Nanobody swaps against pyridoxal phosphate homeostasis protein

The target is pyridoxal phosphate homeostasis protein from Pseudomonadota.

Target sequence: MNISHNLSLVLDRINKAESTAHRKLGSVQLLAVSKTQPASAVRAAIEAGHRHFGENYLQDALSKIPHFPEATWHFIGTIQSNKTRDIAKHFDYVHSVSSLKVIQRLNAQREEEQGPLNIFLQMNVAHEASKSGANQREIEELAAAALDSPRLNLLGLMAIPPAGLTPEELGTYYRKLTGQQNKLAQRFGQVLGECSFGMSQDLEVAIASGSTWVRVGTAIFGPRAGTIANN

Starting nanobody, numbered sequentially along the chain: QVQLQESGGGLVQAGGSLRLSCAASGTLGRYDQMGWYRQAPGKQREWVAGIDGRDNTAYADFVKGRFTISRDNAKNTVFLQMNSLKPEDTAVYYCNRRQRGLRRSDIPWGKGTQVTVSS

The predicted pose of the binder on its target:
């Protein structure tokens, strides 16, 4: 497996999608999803120049984070309330915030000396599409709480679309997310300058829809043992 | 204490343009967003536009593409380019730092700059 080569292919794909969507080169950042990957895979990506890693599972992440002080770590998994202290201590970004309790705990547990913790609020754009995320009314209340939290920095919204949407349906889905983000910015008089959506399967649609963070795993790190990915 | 000074207002006919400036007399925080606000007689002060430290921008819905917020790399100055002005835009315009959370900024409001748009 050649992680350096895979990274270059994914970055080229992002750059091409930016150009096709008439976006400035570098408008979209790549989050390398390293869940279940060994520290050696993370090291290979860092040696290739990549710095942003996404993790779904706290214990998996904690086994890797201390070895890579130059990396920027993003938590993208389900947040258990009893683990918010370690998340606030060890991560730079949290993409999956969807409850008031988590906001309050992260704010209380983030040390002032670390600077604000960057967060996205996870929105459930369609009631049936995702088990996770806040609905439209909840997202407004959560945004107010996050903006009132001095140790948190609300960047924008995150979503994970349901499987099986056509490209047109995905575009509509993502425009609902960005529309809600614009409403929040207007309601609270704040710049919400970033958003987290898009993965390997819908990268082009996500970039055309205004995403600023795309999350890619297998295309960078390869398949799990016993399978071979063809990208 | 940081002081904010707005300038560039004036009287202009509908359809005209003005460029507002906001100068800070002290050091702003490195993570601060800056915003433009306006207050018409008898109305509450309302947010017009904002810009963050990465030059991301956001605008109130009533702007509808007519205004552009920007800032000078030489620092401590924020601008509002106002085009296609309407009589409804008549107000005193202020700049200030983003209220962190929902708290008021610790920077006092300046005197503002009057914009008057005649029909």
């Amino acid at each position: 497996m050649n992680i350096s080569h895979n990274l270059s292919l994914v970055l080229d794909r992002i750059n091409k999608a930016e150009s096709t969507a008439h976006r400035k080169l570098g408008s979209v950042q790549l989050l390398a999803v390293s869940k279940t990957q060994p520290a050696s895979a993370v090291r290979a990506a860092i040696e290739a120049g990549h710095r942003h890693f996404g993790e779904n599972y706290l214990q998996d992440a904690l086994s890797k984070i201390p070895h890579f002080p130059e990396a920027t770590w993003h938590f993208i998994g389900t947040i258990q309330s009893n683990k918010t202290r370690d998340i606030a201590k060890h991560f730079d970004y949290v993409h999956s915030v969807s409850s008031l309790k988590v906001i309050q705990r992260l704010n209380a547990q983030r040390e002032e000396e670390q600077g604000p913790l960057n967060i996205f609020l996870q929105m459930n754009v369609a009631h049936e599409a995702s088990k996770s995320g806040a609905n439209q009314r909840e997202i407004e209340e959560l945004a107010a709480a996050a903006l009132d939290s001095p140790r948190l920095n609300l960047l924008g919204l995150m979503a994970i679309p349901p499987a099986g949407l056509t490209p047109e349906e995905l575009g509509t889905y993502y425009r609902k997310l960005t529309g809600q983000q614009n409403k929040l910015a207007q309601r609270f008089g704040q710049v919400l300058g970033e958003c987290s959506f898009g993965m390997s399967q819908d990268l082009e649609v996500a970039i055309a829809s205004g995403s600023t963070w795309v999350r890619v795993g297998t295309a960078i790190f390869g398949p799990r043992a016993g399978t071979i990915a063809n990208n | 204490q940081v002081q904010l000074q707005e300038s560039g207002g004036g009287l202009v006919q509908a359809g005209g343009s003005l460029r507002l400036s906001c100068a800070a007399s002290g050091t702003l925080g490195r993570y601060d967003q800056m915003g433009w606000y306006r207050q018409a007689p008898g109305k509450q002060r309302e947010w017009v536009a904002g810009i963050d430290g990465r030059d991301n921008t956001a605008y109130a819905d009533f702007v509808k593409g007519r205004f552009t917020i920007s800032r000078d790399n030489a620092k401590n100055t924020v601008f509002l380019q106002m085009n296609s002005l309407k009589p409804e835009d008549t107000a005193v315009y202020y700049c200030n730092r983003r209220q962190r959370g929902l708290r008021r900024s610790d920077i006092p409001w300046g005197k503002g700059t009057q914009v008057t748009v005649s029909s």

All structures and outcomes here are computed predictions, with no binding measurements behind them.

Trial 1 makes the swap N56G in the binder's CDR2, where N56 rests against target G193. The modelled interface deteriorates, and the starting design stays the parent. G56 only grazes target V191, so the missing side chain probably supplied useful packing.

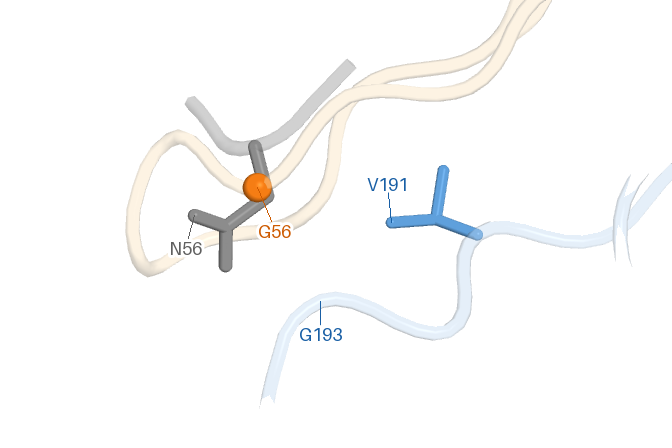
N56G beside target V191 and G193, with old side chains in gray, new ones in orange and target residues in blue. Only one of the repeated predictions is pictured each time, with dashes for its possible hydrogen bonds; the text counts only contacts that most of the models share.

Trial 2 is R30D/D52N. R30 in CDR1 has no lasting target contact, while D52 in CDR2 lies against target V191. The modelled interface improves, making this the parent. D30 stays free and N52 brushes V191, but binder Y31 gains packing on target L155 and a hydrogen bond to E194. Removing a negative charge near E194 may help, though this trial cannot separate the swaps.

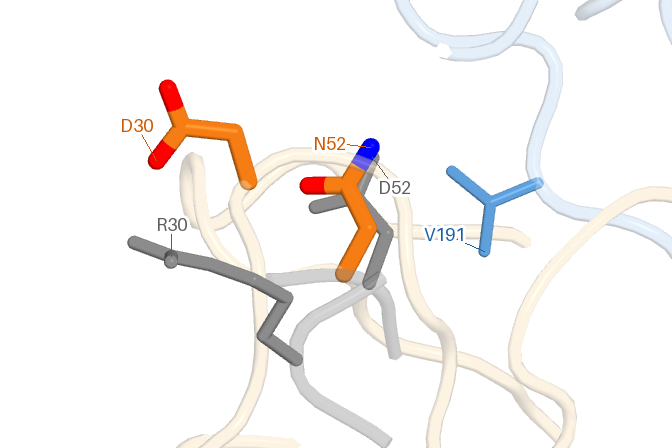
R30D/D52N with target V191.

Trial 3 tries L102R/R104P in CDR3. L102 packs against target L147 and shares a backbone hydrogen bond with it; R104 has no steady partner. The modelled interface is about the same, so the parent stays. Neither new residue holds a contact, and binder Y31 leaves target N153, suggesting these contacts are dispensable here.

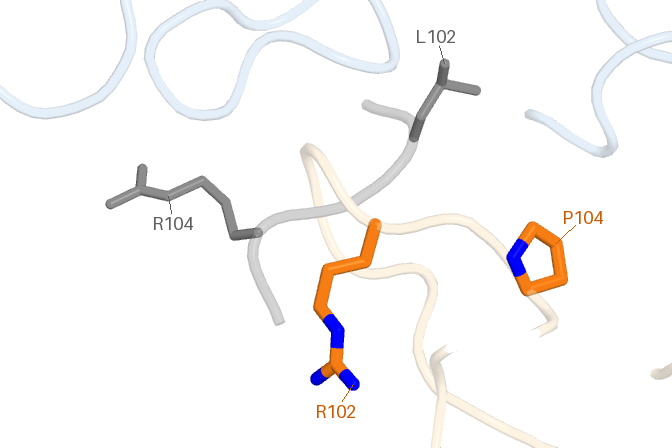
L102R/R104P in the binder.

Trial 4 introduces Y59I in CDR2, where Y59 skims target Q186. This improves the modelled interface and is carried forward. The backbones of binder I59 and D61 now hydrogen-bond to Q186, and D61 also packs there. The smaller side chain may let this stretch settle closer.

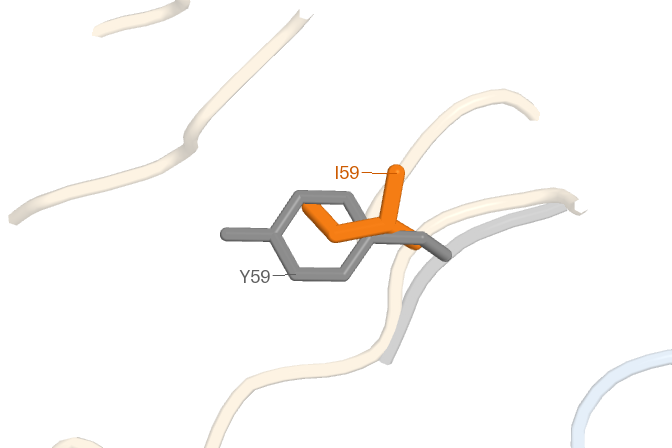
Y59I in the binder.

Trial 5 combines Y31L/Q33V/I59N/R98P. In CDR1, Y31 hydrogen-bonds to target Y93 and contacts N118, L155 and E194, while Q33 touches target V191 and bonds to its backbone. I59 has its backbone bond to target Q186, and R98 in CDR3 grazes target Q190. The modelled interface improves, giving a new parent.

L31 now sits against target Y93, L155 and E194, V33 against V191, and P98 against Q190; N59 just reaches target N182. In the binder framework, Y37 gains a bond to the target G189 backbone, and W47 adds packing on target A185 and Q190. Compact nonpolar side chains plausibly allow a closer fit, but no single swap can take the credit.

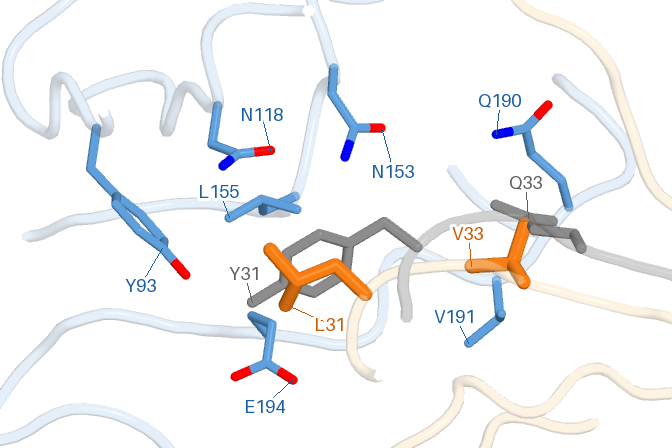
Y31L/Q33V among target Y93, L155, V191 and E194.

Trial 6 tests V33Y/I51P/T57F/R100P. V33 packs against target V191, which I51 and T57 lightly touch, and R100 lies across target P116, P150 and N153. The modelled interface deteriorates sharply, and the parent is kept. With no reliable placement of the binder, there are no contacts to explain this. Crowding by the aromatics or backbone strain from the prolines is possible.

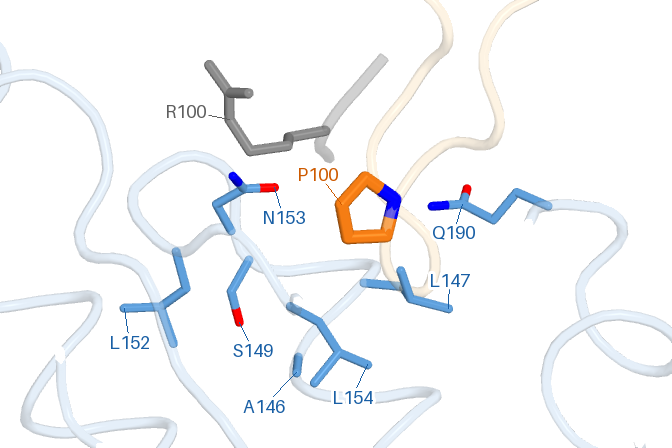
R100P overlaid on the parent's pose, near target L147, S149 and N153.

Trial 7 is N52D alone. In the parent, N52 hydrogen-bonds to target E194 and the G193 backbone. The modelled interface deteriorates, and N52 is retained. D52 puts a negative charge beside E194, and binder L31 loses its packing. Replacing a hydrogen-bond donor with a repelling carboxylate is the likely cause, which also suggests that D52N helped in trial 2.

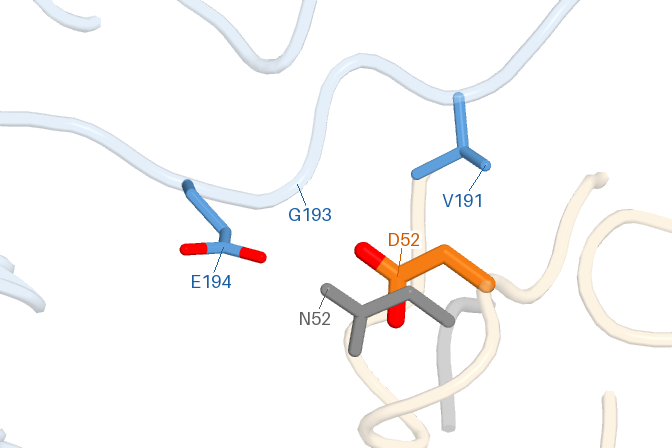
N52D beside target V191, G193 and E194.

Trial 8 makes V33A/N56R/P98N/R100K. V33 and P98 contact target V191 and Q190 respectively, N56 bonds to target G193 and E194, and R100 spans target P116, P150 and N153. A large deterioration of the modelled interface leaves the parent in place. A33 and N98 both meet target Q190, and K100 keeps only P116. R56 still touches G193 but lacks the hydrogen bonds and approaches positively charged target R23. Repulsion and thinner packing may both contribute.

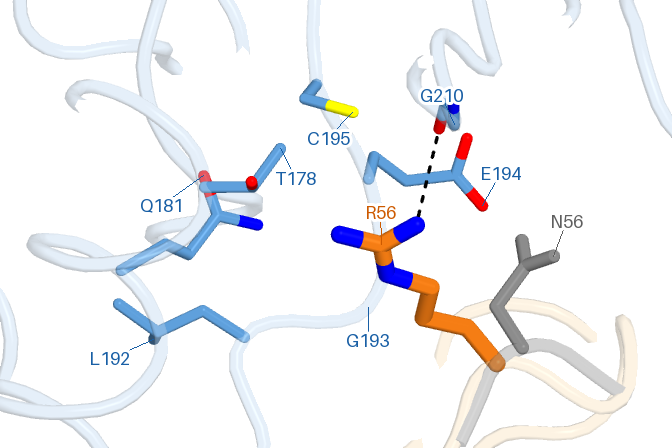
N56R near target L192, G193 and E194.

Trial 9 is G50F/I51W/T57Q/G101I. The three CDR2 residues graze target V191, and G101 in CDR3 pairs backbone to backbone with target L147. The modelled interface deteriorates greatly, and the swaps are dropped. The binder docks differently, with F50 on target G115 and P116 and I101 on target H90. The added bulk may not fit the earlier arrangement.

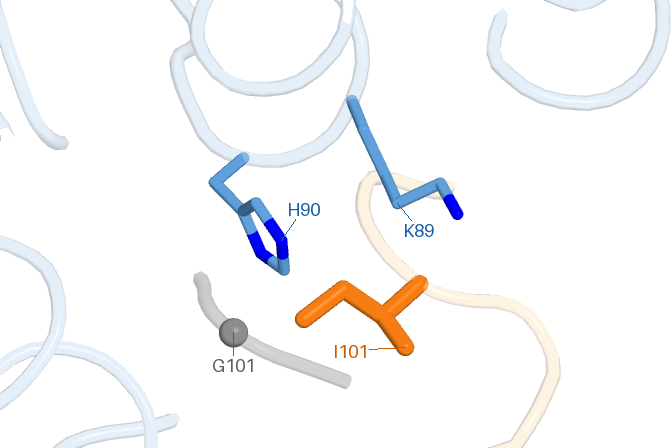
G101I with target K89 and H90.

Trial 10 applies only G101S, at the glycine bonded to the target L147 backbone. Again the modelled interface deteriorates severely, and the parent stands. The binder adopts another pose, where S101 touches target K89 and hydrogen-bonds to H90. Glycine may permit a loop shape that presents this residue's backbone to L147.

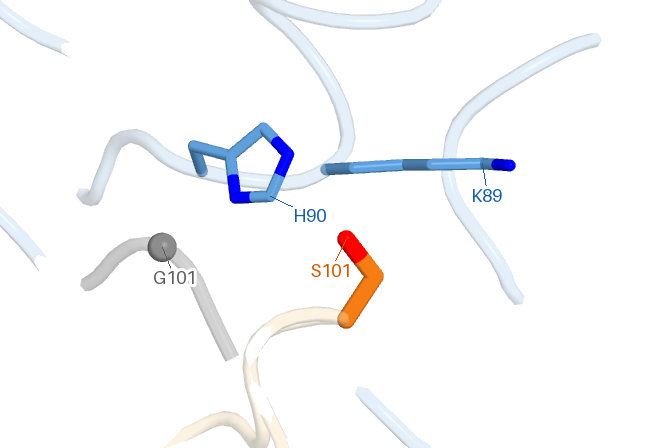
G101S with target K89 and H90.

Trial 11 combines L31N/R54T/D55P/P98N. L31 covers target Y93, L155 and E194, and P98 meets target Q190. R54 touches target Q29 and forms a salt bridge with E194, while D55 forms one with target K24. The modelled interface deteriorates heavily, so nothing is kept. No dependable pose emerges. Losing both charges along with nonpolar packing is a plausible, unconfirmed cause.

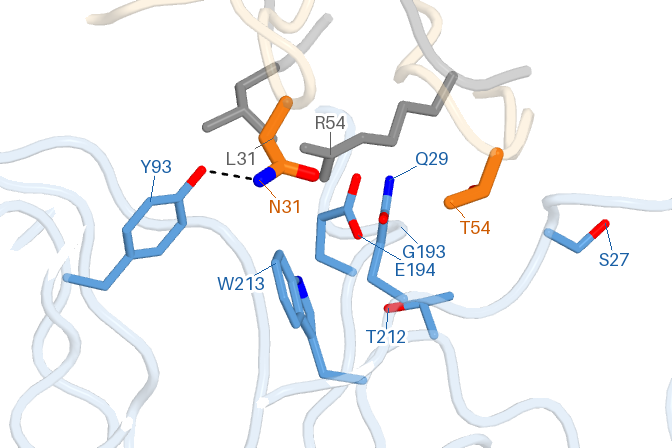
L31N/R54T near target Q29, Y93 and E194.

Trial 12 places T57D in CDR2, where T57 is in slight contact with target V191. The modelled interface holds roughly level, and the parent stays. D57 is similarly peripheral, which may explain why its charge is tolerated. Binder V33 gains packing on target Q190 as W47 and P98 lose it, and binder A58 leaves V191.

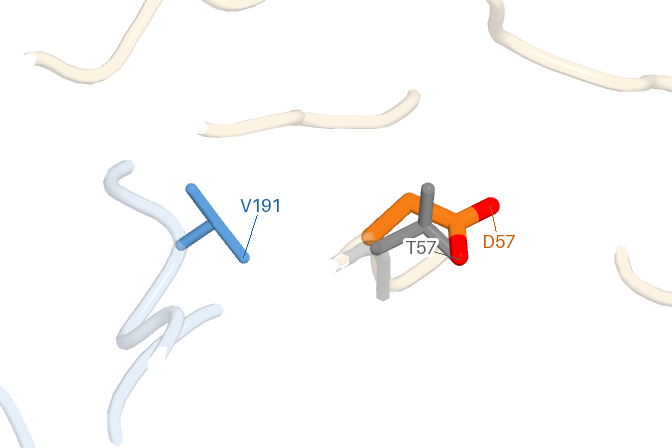
T57D beside target V191.

Trial 13 tries L31F/V33Q/N59Y/P98R. L31 occupies the target patch around Y93, V33 and P98 contact target V191 and Q190, and N59 skims target N182. The modelled interface deteriorates markedly, and the parent is retained. The pose shifts and F31 moves to target P116 and N153. Q33 bonds to Q190 and V191, but Y59 and R98 make only glancing contacts. Binder Y37 loses its bond to target G189, and W47 leaves Q190 and V191. The larger side chains probably hold the framework away.

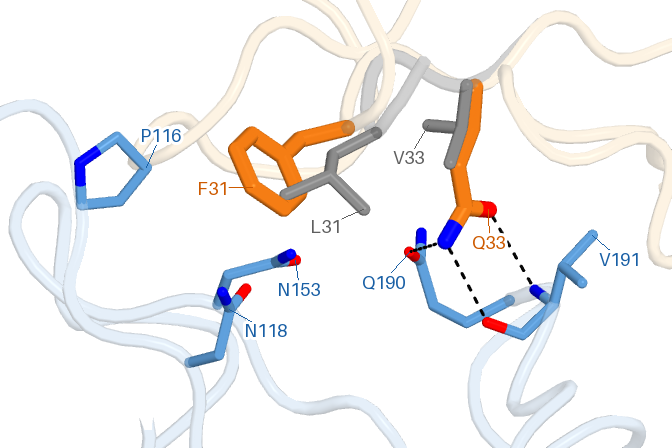
L31F/V33Q with target P116, N153, Q190 and V191.

Trial 14 is G101R/R104L. G101 has its backbone bond to target L147, while R104 rests on target F188 and bonds to its backbone. There is little change in the modelled interface, and the parent stays. The R101 backbone bonds to target Q190, L104 meets target G189, and binder L102 takes over the L147 bond while packing on target A144 and L147. This rearrangement may explain why losing the glycine is tolerated here, unlike in trials 9 and 10.

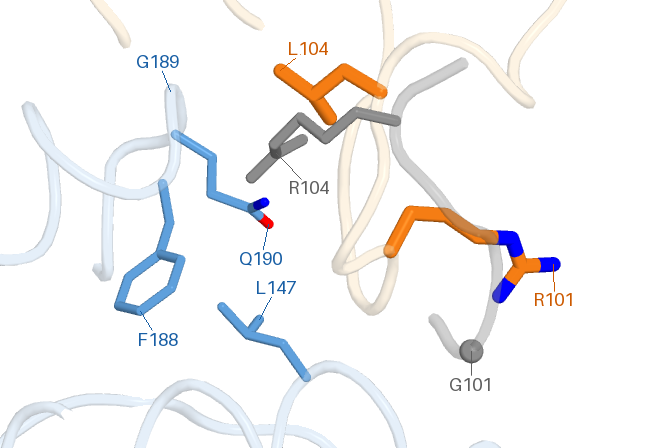
G101R/R104L with target L147, F188, G189 and Q190.

Trial 15 tests I51V/N52H/R54N/R104Y. I51 grazes target V191, N52 bonds to target G193 and E194, R54 contacts target Q29 and pairs with E194, and R104 holds target F188. The modelled interface deteriorates, and the variant is set aside. H52 and Y104 pack without hydrogen bonds, N54 bonds to the G193 backbone, and binder L31 loses its packing. A weaker polar network around E194 is a likely contributor.

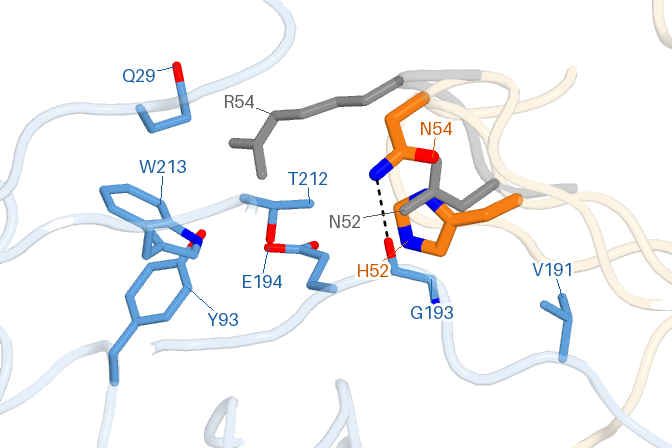
N52H/R54N near target Q29, G193 and E194.

Trial 16 makes R104Q, replacing the arginine that lies on target F188 and bonds to its backbone. The modelled interface is essentially unchanged, so the parent remains. Q104 bonds to the backbones of target F188 and G189, suggesting that a positive charge is unnecessary here.

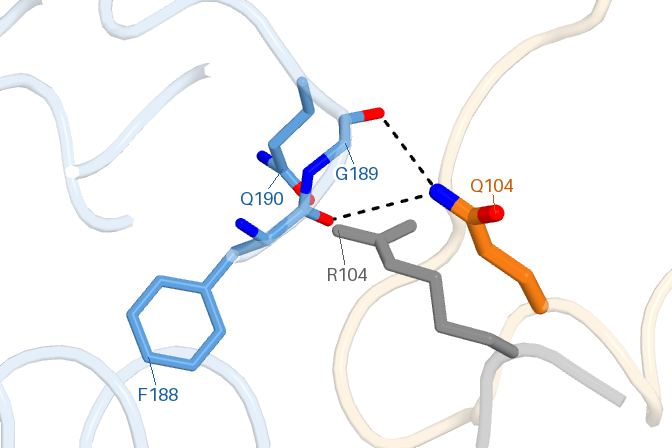
R104Q beside target F188, G189 and Q190.

Trial 17 combines L31F/N52I/D55T/P98G. L31 packs around target Y93, N52 bonds to target G193 and E194, D55 pairs with target K24, and P98 touches target Q190. The modelled interface deteriorates steeply, and the parent is kept. The binder cannot be placed with confidence, so contacts offer no explanation; lost polar partners and a looser CDR3 are possibilities.

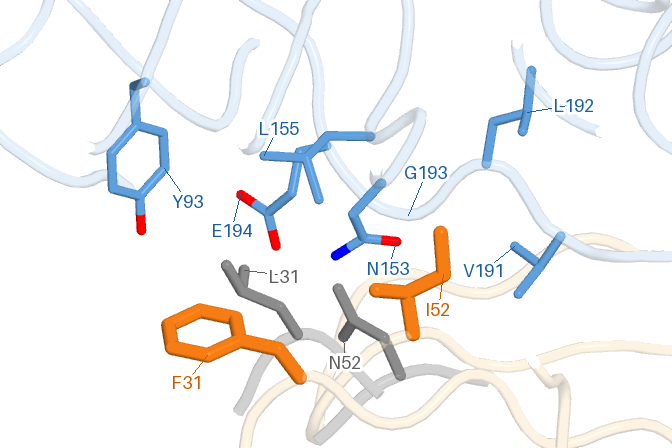
L31F/N52I overlaid on the parent's pose, near target Y93, L155, G193 and E194.

The best design is the parent from trial 5, carrying R30D/Y31L/Q33V/D52N/Y59N/R98P. Its modelled interface is confidently predicted and improves greatly on the start.

Final sequence: QVQLQESGGGLVQAGGSLRLSCAASGTLGDLDVMGWYRQAPGKQREWVAGINGRDNTANADFVKGRFTISRDNAKNTVFLQMNSLKPEDTAVYYCNRPQRGLRRSDIPWGKGTQVTVSS

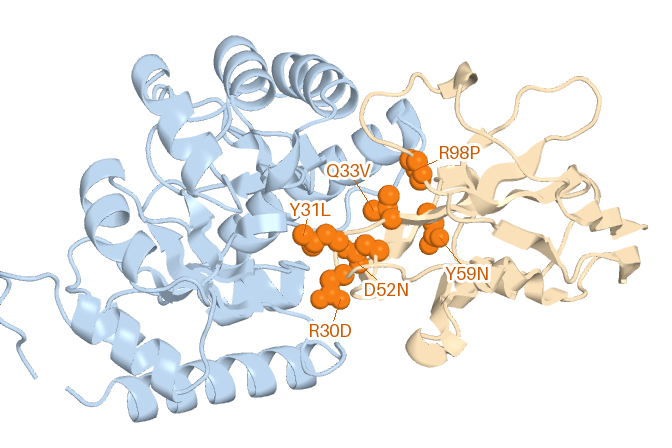
The final complex, with the target pale blue, the binder pale orange and side chains that differ from the start as orange spheres.

The predictions favor a binder that fits closely along target A185 to E194. Compact nonpolar residues at binder 31, 33 and 98, supported as a group, cover target Y93, L155, V191 and Q190, while framework Y37, W47 and D61 engage the stretch around target Q186 and G189. In CDR2, the predictions favor the neutral hydrogen-bond donors N52 and N56 facing target G193 and E194, each backed by a single swap. Binder R54 and D55 complement target E194 and K24, though neither is tested alone. In CDR3, G101 supplies a backbone bond to target L147 that L102 can apparently take over, and R100 packs nearby. Binder positions 57 and 104 tolerate some change. The predictions argue against an acid at 52, glycine at 56 and serine at 101, and against combinations that add bulk near target V191 or strip the polar partners of target E194.